Nanobody designs against a bacterial GTP pyrophosphokinase

Target, bacterial GTP pyrophosphokinase: MTPSARFTDALVYATRLHADQRRKGTAIPYVAHLLAVTAIVLEHGGGEDEAIAALLHDAVEDQGGAATREAIRRWYGEAVVAIVDGCTDAETIPKPPWRARKEAYVAHLRHASPSVRLVSAADKLHNARSILADYRQLGEALWDRFTGGRDGTLWYYRALVDALTAAGRTPLVDELERTVREVERLAGTAPSRSHPAPTPP

Starting nanobody (VHH): EVQLQESGGGLVQAGGSLRLSCAASGSTFPIWEMGWYRQAPGKQREVVAVISLLGLTKYVDSVKGRFTISRDNAKNTVYLQMNSLKPEDTAVYYCNVLVLGPRGPPEWGKGTLVTVSS

A model of the two together, with the target as the first chain:
Amino acid sequence: MTPSARFTDALVYATRLHADQRRKGTAIPYVAHLLAVTAIVLEHGGGEDEAIAALLHDAVEDQGGAATREAIRRWYGEAVVAIVDGCTDAETIPKPPWRARKEAYVAHLRHASPSVRLVSAADKLHNARSILADYRQLGEALWDRFTGGRDGTLWYYRALVDALTAAGRTPLVDELERTVREVERLAGTAPSRSHPAPTPP
Amino acid sequence: EVQLQESGGGLVQAGGSLRLSCAASGSTFPIWEMGWYRQAPGKQREVVAVISLLGLTKYVDSVKGRFTISRDNAKNTVYLQMNSLKPEDTAVYYCNVLVLGPRGPPEWGKGTLVTVSS
Repeated sequence: MTPSARFTDALVYATRLHADQRRKGTAIPYVAHLLAVTAIVLEHGGGEDEAIAALLHDAVEDQGGAATREAIRRWYGEAVVAIVDGCTDAETIPKPPWRARKEAYVAHLRHASPSVRLVSAADKLHNARSILADYRQLGEALWDRFTGGRDGTLWYYRALVDALTAAGRTPLVDELERTVREVERLAGTAPSRSHPAPTPP
Repeated sequence: EVQLQESGGGLVQAGGSLRLSCAASGSTFPIWEMGWYRQAPGKQREVVAVISLLGLTKYVDSVKGRFTISRDNAKNTVYLQMNSLKPEDTAVYYCNVLVLGPRGPPEWGKGTLVTVSS
């Protein structure tokens, strides 16, 4: 199957839309994340709509809200918009507190469409792989990059695995679980950094 | 702030042709999409045609095969070649753009009137 002009247009759009964005706490261009998620989606049998949604899965949240959402609908269609919406965890202003947003997203995934679950699982696998690689380099200092800290982040990724598994086990979800299990193993052998449990905002 | 200047409207007989142009100026961000819209008396504004930075186009069904949208990226100018004009094409024609970045679309310009007589 040859990539269509539609996919090429979406790739350029995503690249330019996120041009000044970096991965949190690094100098890594954000497009690296978008490309990695898209590659995982395609490797796991995703179609063109799911691949375009992977390229654009953070576009509405990060880069222009309603206007960007309408552009995606116009150029790439309703199916792509629906997947992007399903991958977005906060569309309200003001945003709910971190823990409440993540709990709602986890609950949403249990009932999300197969396409939303595919793109979300690919997104979280790339993030989990990044966490694992960065933990091996930075140790417990890694957790300073995350609003939820060590305990919140570990809770979140385990909750994601549980929700996606309940919705239907796939080879992608199995790979996500293996990655999360390794993060848990490494973090579990480290001396505890004594932090009180997070309080609600 | 992006400023939009439409031109090229006028009175033409059915079957005739017109070419509209719209220059966009003042943008600090690249312009991804440029488009033409129209509003007939007593009706809502509707999309006529849009063009992406890479030249992908979309048209409303009623104008397919008759209208051609194009853009000159060096001039930030969009064109609408309107052939085989019909009385139902009579409207004020507006352009608008989508810029890359956190901003919403700019305010509408004054438009350019196209009147197609029987």

The site lay on target helices, with T8, D9, V12, Y13, R16 and L17 along one side and A67, T68, A71, R74, W75 and Y76 along the other. Residues are numbered sequentially along each chain, with no antibody numbering scheme. All structures and binding effects described here were computed, and none was observed experimentally.

In the starting nanobody, W32 of CDR1 rested against target D9, V12 and Y13, while its neighbor E33 formed a salt bridge with target R74 and a hydrogen bond to W75. In CDR2, V50, S52, L56 and K58 gathered around target W75, S52 hydrogen bonded to D9, and L54 met V12. From CDR3, L100 reached target Y13, R16 and L17. Each design was made from, and compared with, the best sequence so far, called the template. Mutations always refer to the nanobody.

Design 1. L54A+R103G shortened a CDR2 leucine that lay against target V12 and removed a CDR3 arginine with no steady target contact. Predicted affinity was lower, and the starting sequence remained the template. The complex could not be modelled with confidence. Alanine may have been too small to cover V12, but a glycine could also have loosened CDR3, and the two effects were not separated.

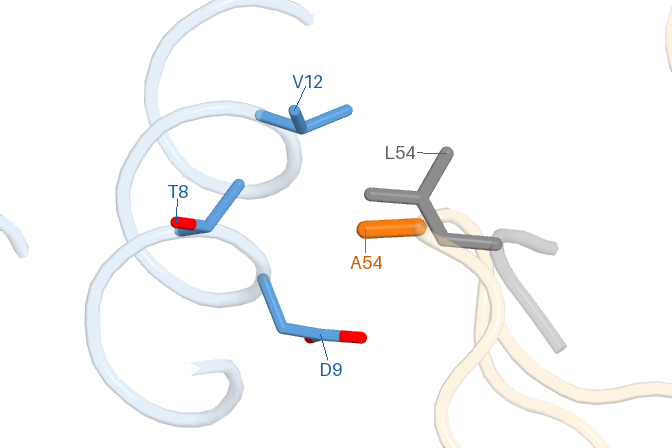
L54A beside target T8, D9 and V12, with the old side chain in gray, the new one in orange and target residues in blue. Each close-up shows one of several predicted models, with close polar atoms joined by dashes; the text goes by what most predictions agree on, which may be fewer bonds.

Design 2. L56I+L100P changed the CDR2 leucine touching target D9 and W75 and the CDR3 leucine touching target Y13, R16 and L17. The pair gave a much lower predicted affinity and was dropped. No reliable binding arrangement emerged. Isoleucine branches closer to the backbone than leucine, and proline restricts the backbone itself, so either could have disturbed a contact patch.

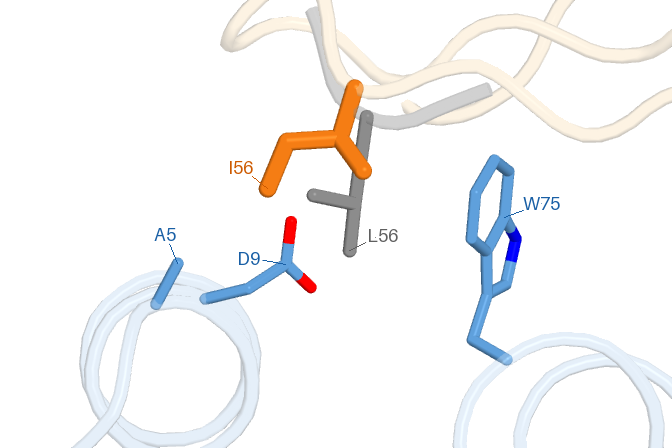
L56I with target A5, D9 and W75.

Design 3. V50I added a methylene group to a CDR2 valine that sat against target R74 and W75. Predicted affinity was higher, and this design became the template. I50 touched the same target residues, and nanobody K58 gained a hydrogen bond to the backbone of R74. The larger aliphatic group probably filled the space beside W75 better, and may have settled CDR2 where the lysine could reach its partner.

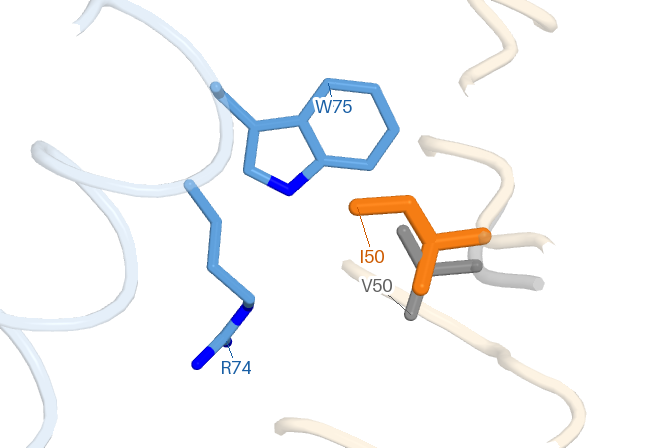
V50I with target R74 and W75.

Design 4. F29S+P102N replaced a CDR1 phenylalanine and a CDR3 proline, neither of which held a steady contact with the target. Together they raised predicted affinity, and both were carried forward. S29 stayed clear of the target, while N102 only grazed target G64 and A67. Such light contact hardly explained the gain. A change in loop shape was possible, but neither mutation could be credited individually.

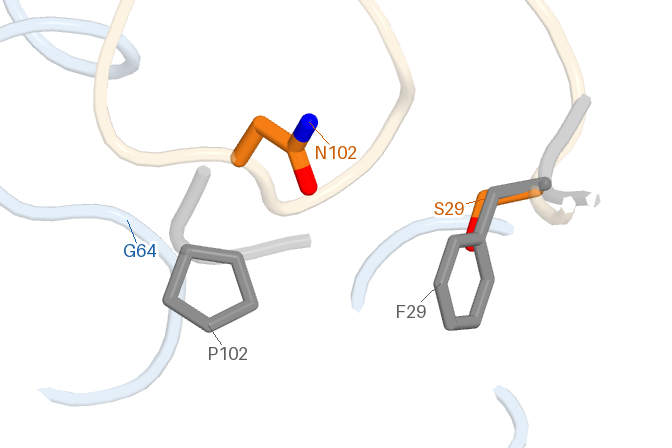
P102N and F29S, with target G64.

Design 5. T57W+K58D altered adjacent CDR2 residues. T57 had brushed target W75, whereas K58 had lain against W75 and hydrogen bonded to the R74 backbone. Predicted affinity fell sharply, so the template was kept. The modelled placement of the nanobody was too uncertain for contacts to be read. Added bulk at 57, the charge reversal at 58, or both could have been responsible.

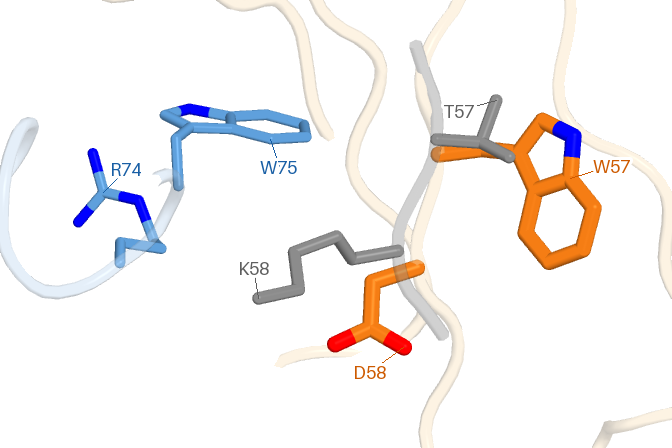
K58D and T57W, with target R74 and W75.

Design 6. K58D alone exchanged the lysine that contacted target W75 and the R74 backbone for a short, acidic side chain. Predicted affinity was far lower than that of the template, which stayed in place. D58 made no lasting target contact. Aspartate apparently lacked both the reach to lie along the tryptophan and a donor group for the backbone carbonyl. This mutation was enough to account for a large loss in design 5, leaving the effect of T57W unknown.

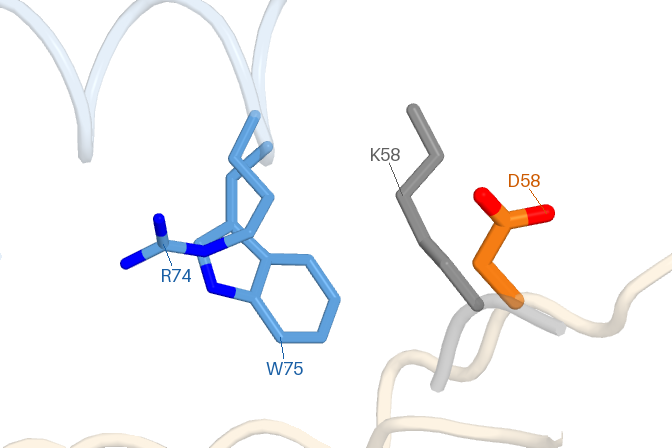
K58D with target R74 and W75.

Design 7. L100F put an aromatic ring in place of the CDR3 leucine that met target Y13, R16 and L17. The result was a lower predicted affinity, and leucine was retained. F100 kept Y13 and R16 but lost L17. Nanobody N102 moved against target G64, while W32 lost target V12 and K58 lost its hydrogen bond to R74. These scattered changes suggested that the ring fitted only by shifting the nanobody on the site.

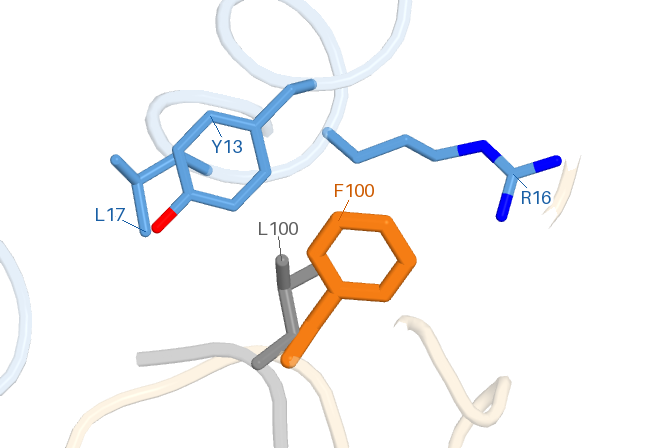
L100F with target Y13, R16 and L17.

Design 8. W32M replaced the CDR1 tryptophan spanning target D9, V12 and Y13 with a flexible, nonpolar chain. Predicted affinity went down, and the mutation was not kept. M32 touched target Y13 and R16 but no longer D9 or V12, and nanobody L100 lost its contact with Y13. The broad indole ring seemed to cover this helix face, and support the neighboring CDR3 contact, in a way that a narrow chain could not.

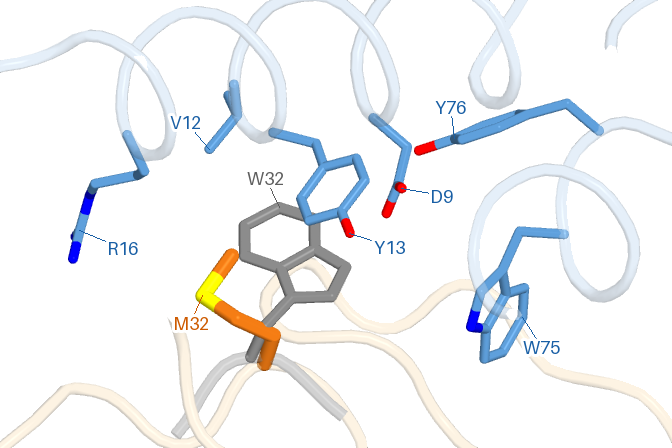
W32M with target D9, V12, Y13, R16, W75 and Y76.

Design 9. K58E placed a glutamate where the CDR2 lysine had met target W75 and hydrogen bonded to the R74 backbone. The template was retained, as predicted affinity was lower. E58 still lay against W75, but the hydrogen bond was gone. The loss was smaller than with aspartate, consistent with the position doing two jobs: a longer chain preserved the tryptophan contact, while only lysine, of the three, could also donate to the backbone.

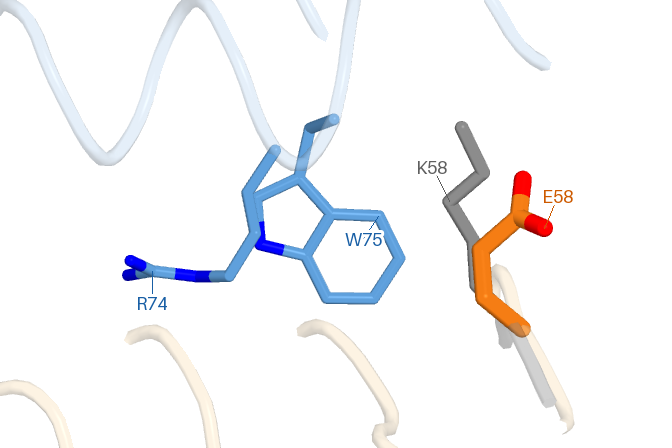
K58E with target R74 and W75.

Design 10. T57I swapped a CDR2 threonine in glancing contact with target W75 for a nonpolar residue with the same branching. Predicted affinity was about the same, and the template did not change. I57 touched W75 just as lightly. The side chain probably sat too far toward the edge of the interface for extra hydrophobic surface to help.

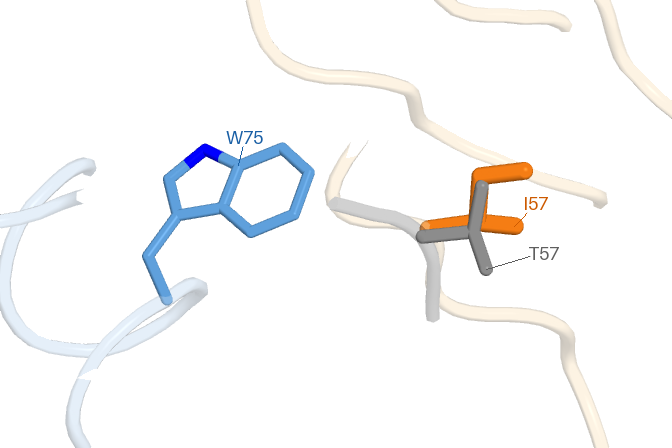
T57I with target W75.

Design 11. G101Q added a polar side chain to a CDR3 glycine that had skimmed target L17 and G64. There was no clear change in predicted affinity, and glycine stayed. Q101 made only faint contacts with target R16, L17 and Q63. The loop evidently had room for glutamine but offered it no firm partner.

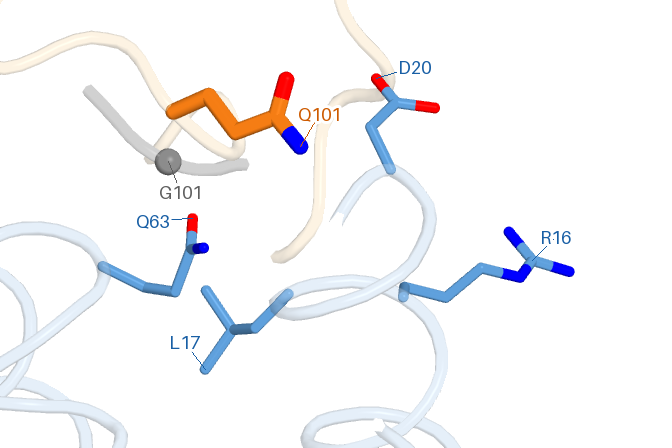
G101Q with target R16, L17, D20 and Q63.

Design 12. L54R introduced a positive charge at the CDR2 leucine, which in this template rested on target T8 and V12. Predicted affinity dropped, and the mutation was discarded. R54 kept V12 but lost T8, and formed no salt bridge with nearby target D9. A compact, nonpolar side chain seemed better suited to this small patch than a long one with an unpaired charge.

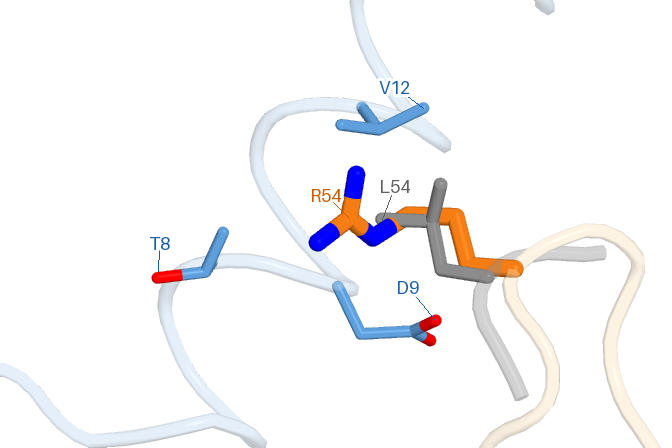
L54R with target T8, D9 and V12.

Design 13. W32L substituted a branched aliphatic residue for the CDR1 tryptophan on target D9, V12 and Y13. This design had a much lower predicted affinity and was set aside. Like methionine, L32 touched only target Y13 and R16, and nanobody L100 again lost Y13. This time nanobody I50 also lost target R74. Both replacements pointed to a need for the large ring, and leucine may have fared worse because it was less able to extend and adapt.

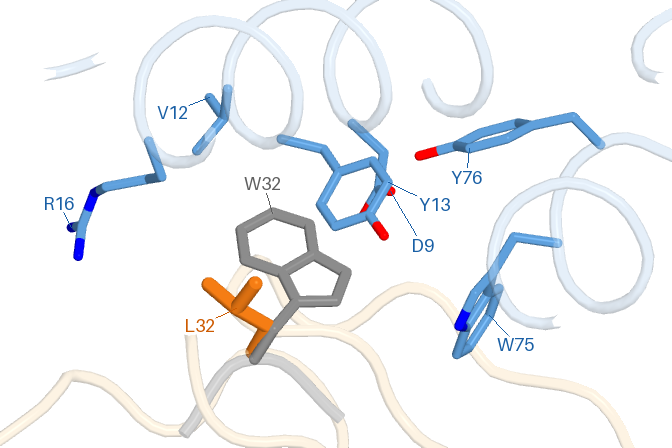
W32L with target D9, V12, Y13, R16, W75 and Y76.

Design 14. L98Y enlarged a CDR3 leucine that had only just reached target Y13, A71 and R74. Predicted affinity rose, making this the new template. Y98 settled against target Y13 and A71 and hydrogen bonded to Y13, although nanobody L100 gave up target L17. Tyrosine appeared to bridge the two sides of the site, with the small A71 leaving room for a ring and Y13 providing a polar partner.

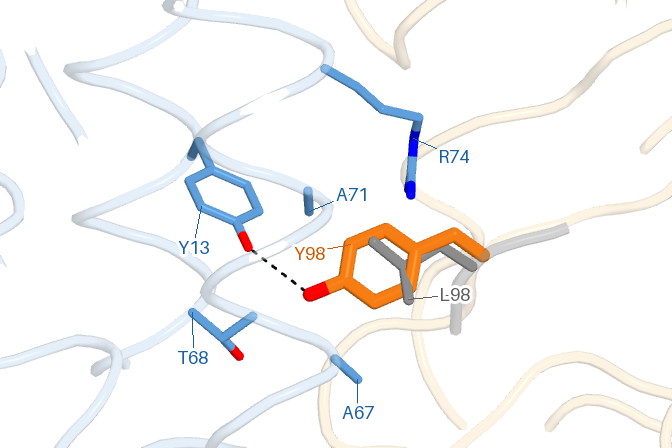
L98Y with target Y13, A67, T68, A71 and R74.

Design 15. G104Q gave a side chain to a CDR3 glycine that had no steady target contact. Predicted affinity was essentially unchanged, so the design 14 template stood. Q104 likewise stayed away from the target. Nanobody L100 regained target L17 without evident benefit, suggesting that this contact mattered little by itself.

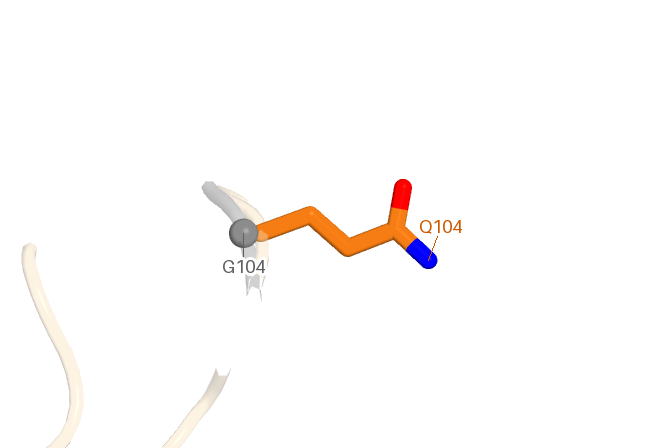
G104Q, with no target residue close enough to be drawn.

Design 16. G104Q+P105E combined that glutamine with replacement of the next CDR3 residue, a proline that also lacked steady target contact. The combination lowered predicted affinity and was not adopted. Q104 brushed target A67, and E105 found no stable partner. Nanobody Y98 shifted onto target R74, losing A71 and both its contact and hydrogen bond with Y13. Since G104Q alone had been neutral, P105E was the likely cause, at least in this pairing. The proline may have held the loop in a shape that positioned Y98.

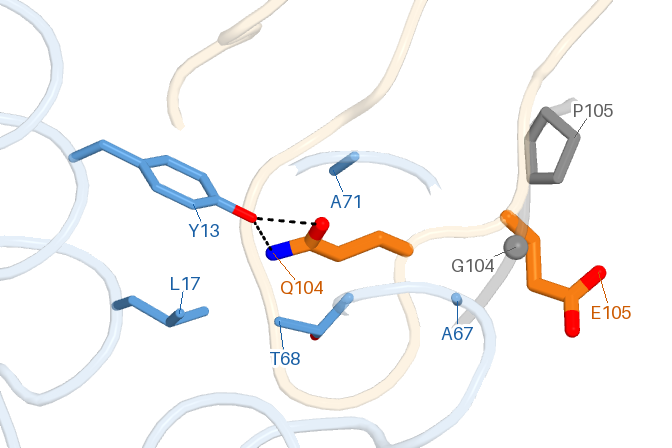
G104Q and P105E with target Y13, L17, A67, T68 and A71, the old nanobody laid onto the new pose.

Design 17. L53Y+L54I changed consecutive CDR2 leucines, the first in light contact with target R16 and the second against target T8 and V12. Predicted affinity stayed about level, and neither mutation was carried forward. Y53 rested on R16, I54 touched D9 as well as T8 and V12, and nanobody W32 also reached R16. The added contacts did not explain the flat result. They may have been worth little, or the two mutations may have offset each other.

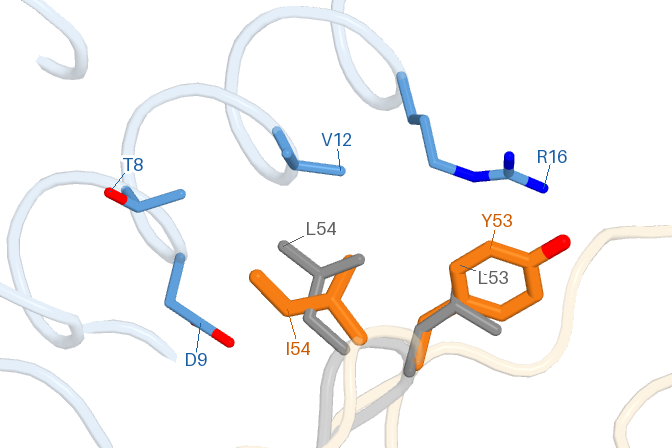
L54I and L53Y with target T8, D9, V12 and R16.

Design 18. I50V+Y98F restored the original valine in CDR2, where I50 now touched only target W75, and removed the hydroxyl from the CDR3 tyrosine that contacted target A71 and hydrogen bonded to Y13. Predicted affinity was much lower, and the template was kept. V50 still met W75 and nanobody E33 gained contact with target R74, but K58 lost its backbone hydrogen bond, mirroring design 3. F98 left Y13 and lay against target A67 and A71. The hydroxyl had probably anchored the ring, though the loss could not be divided between the two mutations.

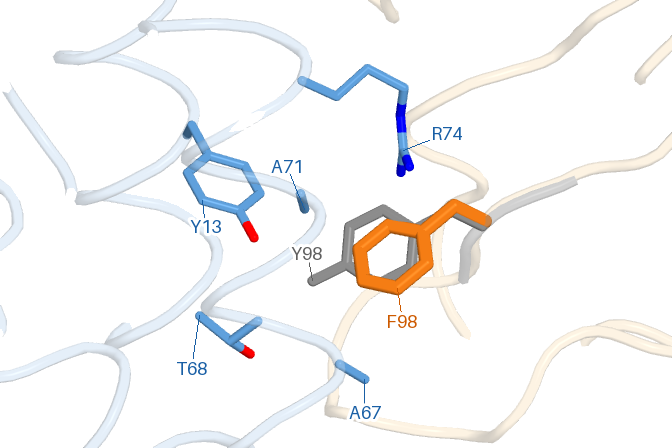
Y98F with target Y13, A67, T68, A71 and R74.

The best sequence overall was design 14, carrying F29S+V50I+L98Y+P102N. Its predicted affinity was far higher than that of the starting nanobody, and its interface was modelled with confidence.

Final nanobody: EVQLQESGGGLVQAGGSLRLSCAASGSTSPIWEMGWYRQAPGKQREVVAIISLLGLTKYVDSVKGRFTISRDNAKNTVYLQMNSLKPEDTAVYYCNVYVLGNRGPPEWGKGTLVTVSS

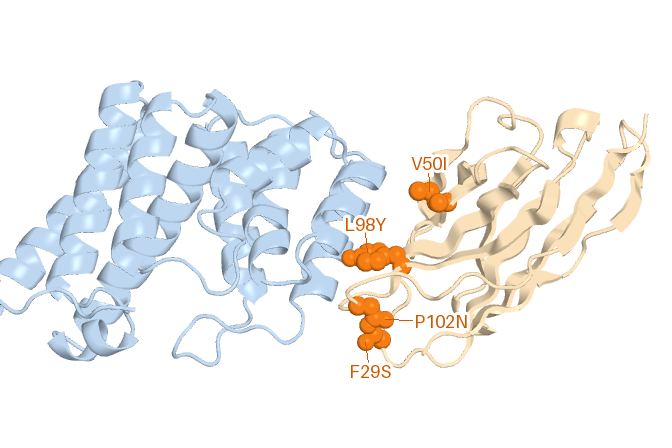
The final complex, with the target in pale blue, the nanobody in pale orange and side chains that differ from the start as orange spheres.

On the helix bearing target D9, V12 and Y13, the predictions favored a broad aromatic residue at nanobody position 32, with tryptophan ahead of methionine and well ahead of leucine. Around it they favored a compact hydrophobic residue at 54 for target T8 and V12, and leucine over phenylalanine at 100 for target Y13 and R16. Tyrosine was preferred at 98, where it could lie against target A71 and hydrogen bond to Y13.

Around target R74 and W75, the predictions favored isoleucine over valine at nanobody position 50, and lysine at 58 for its length and hydrogen bond donor. Nanobody E33 paired with R74 and hydrogen bonded to W75, while S52 and L56 linked W75 with target D9. These were present from start to finish, although none was tested alone.

The changes to avoid, by these predictions, were smaller side chains at nanobody position 32, acidic ones at 58, arginine at 54 and probably loss of the proline at 105. The single substitutions tried at 57, 101 and 104 made little difference. The modelled interface depended chiefly on well-fitted side chains around target Y13 and W75, held in place by hydrogen bonds.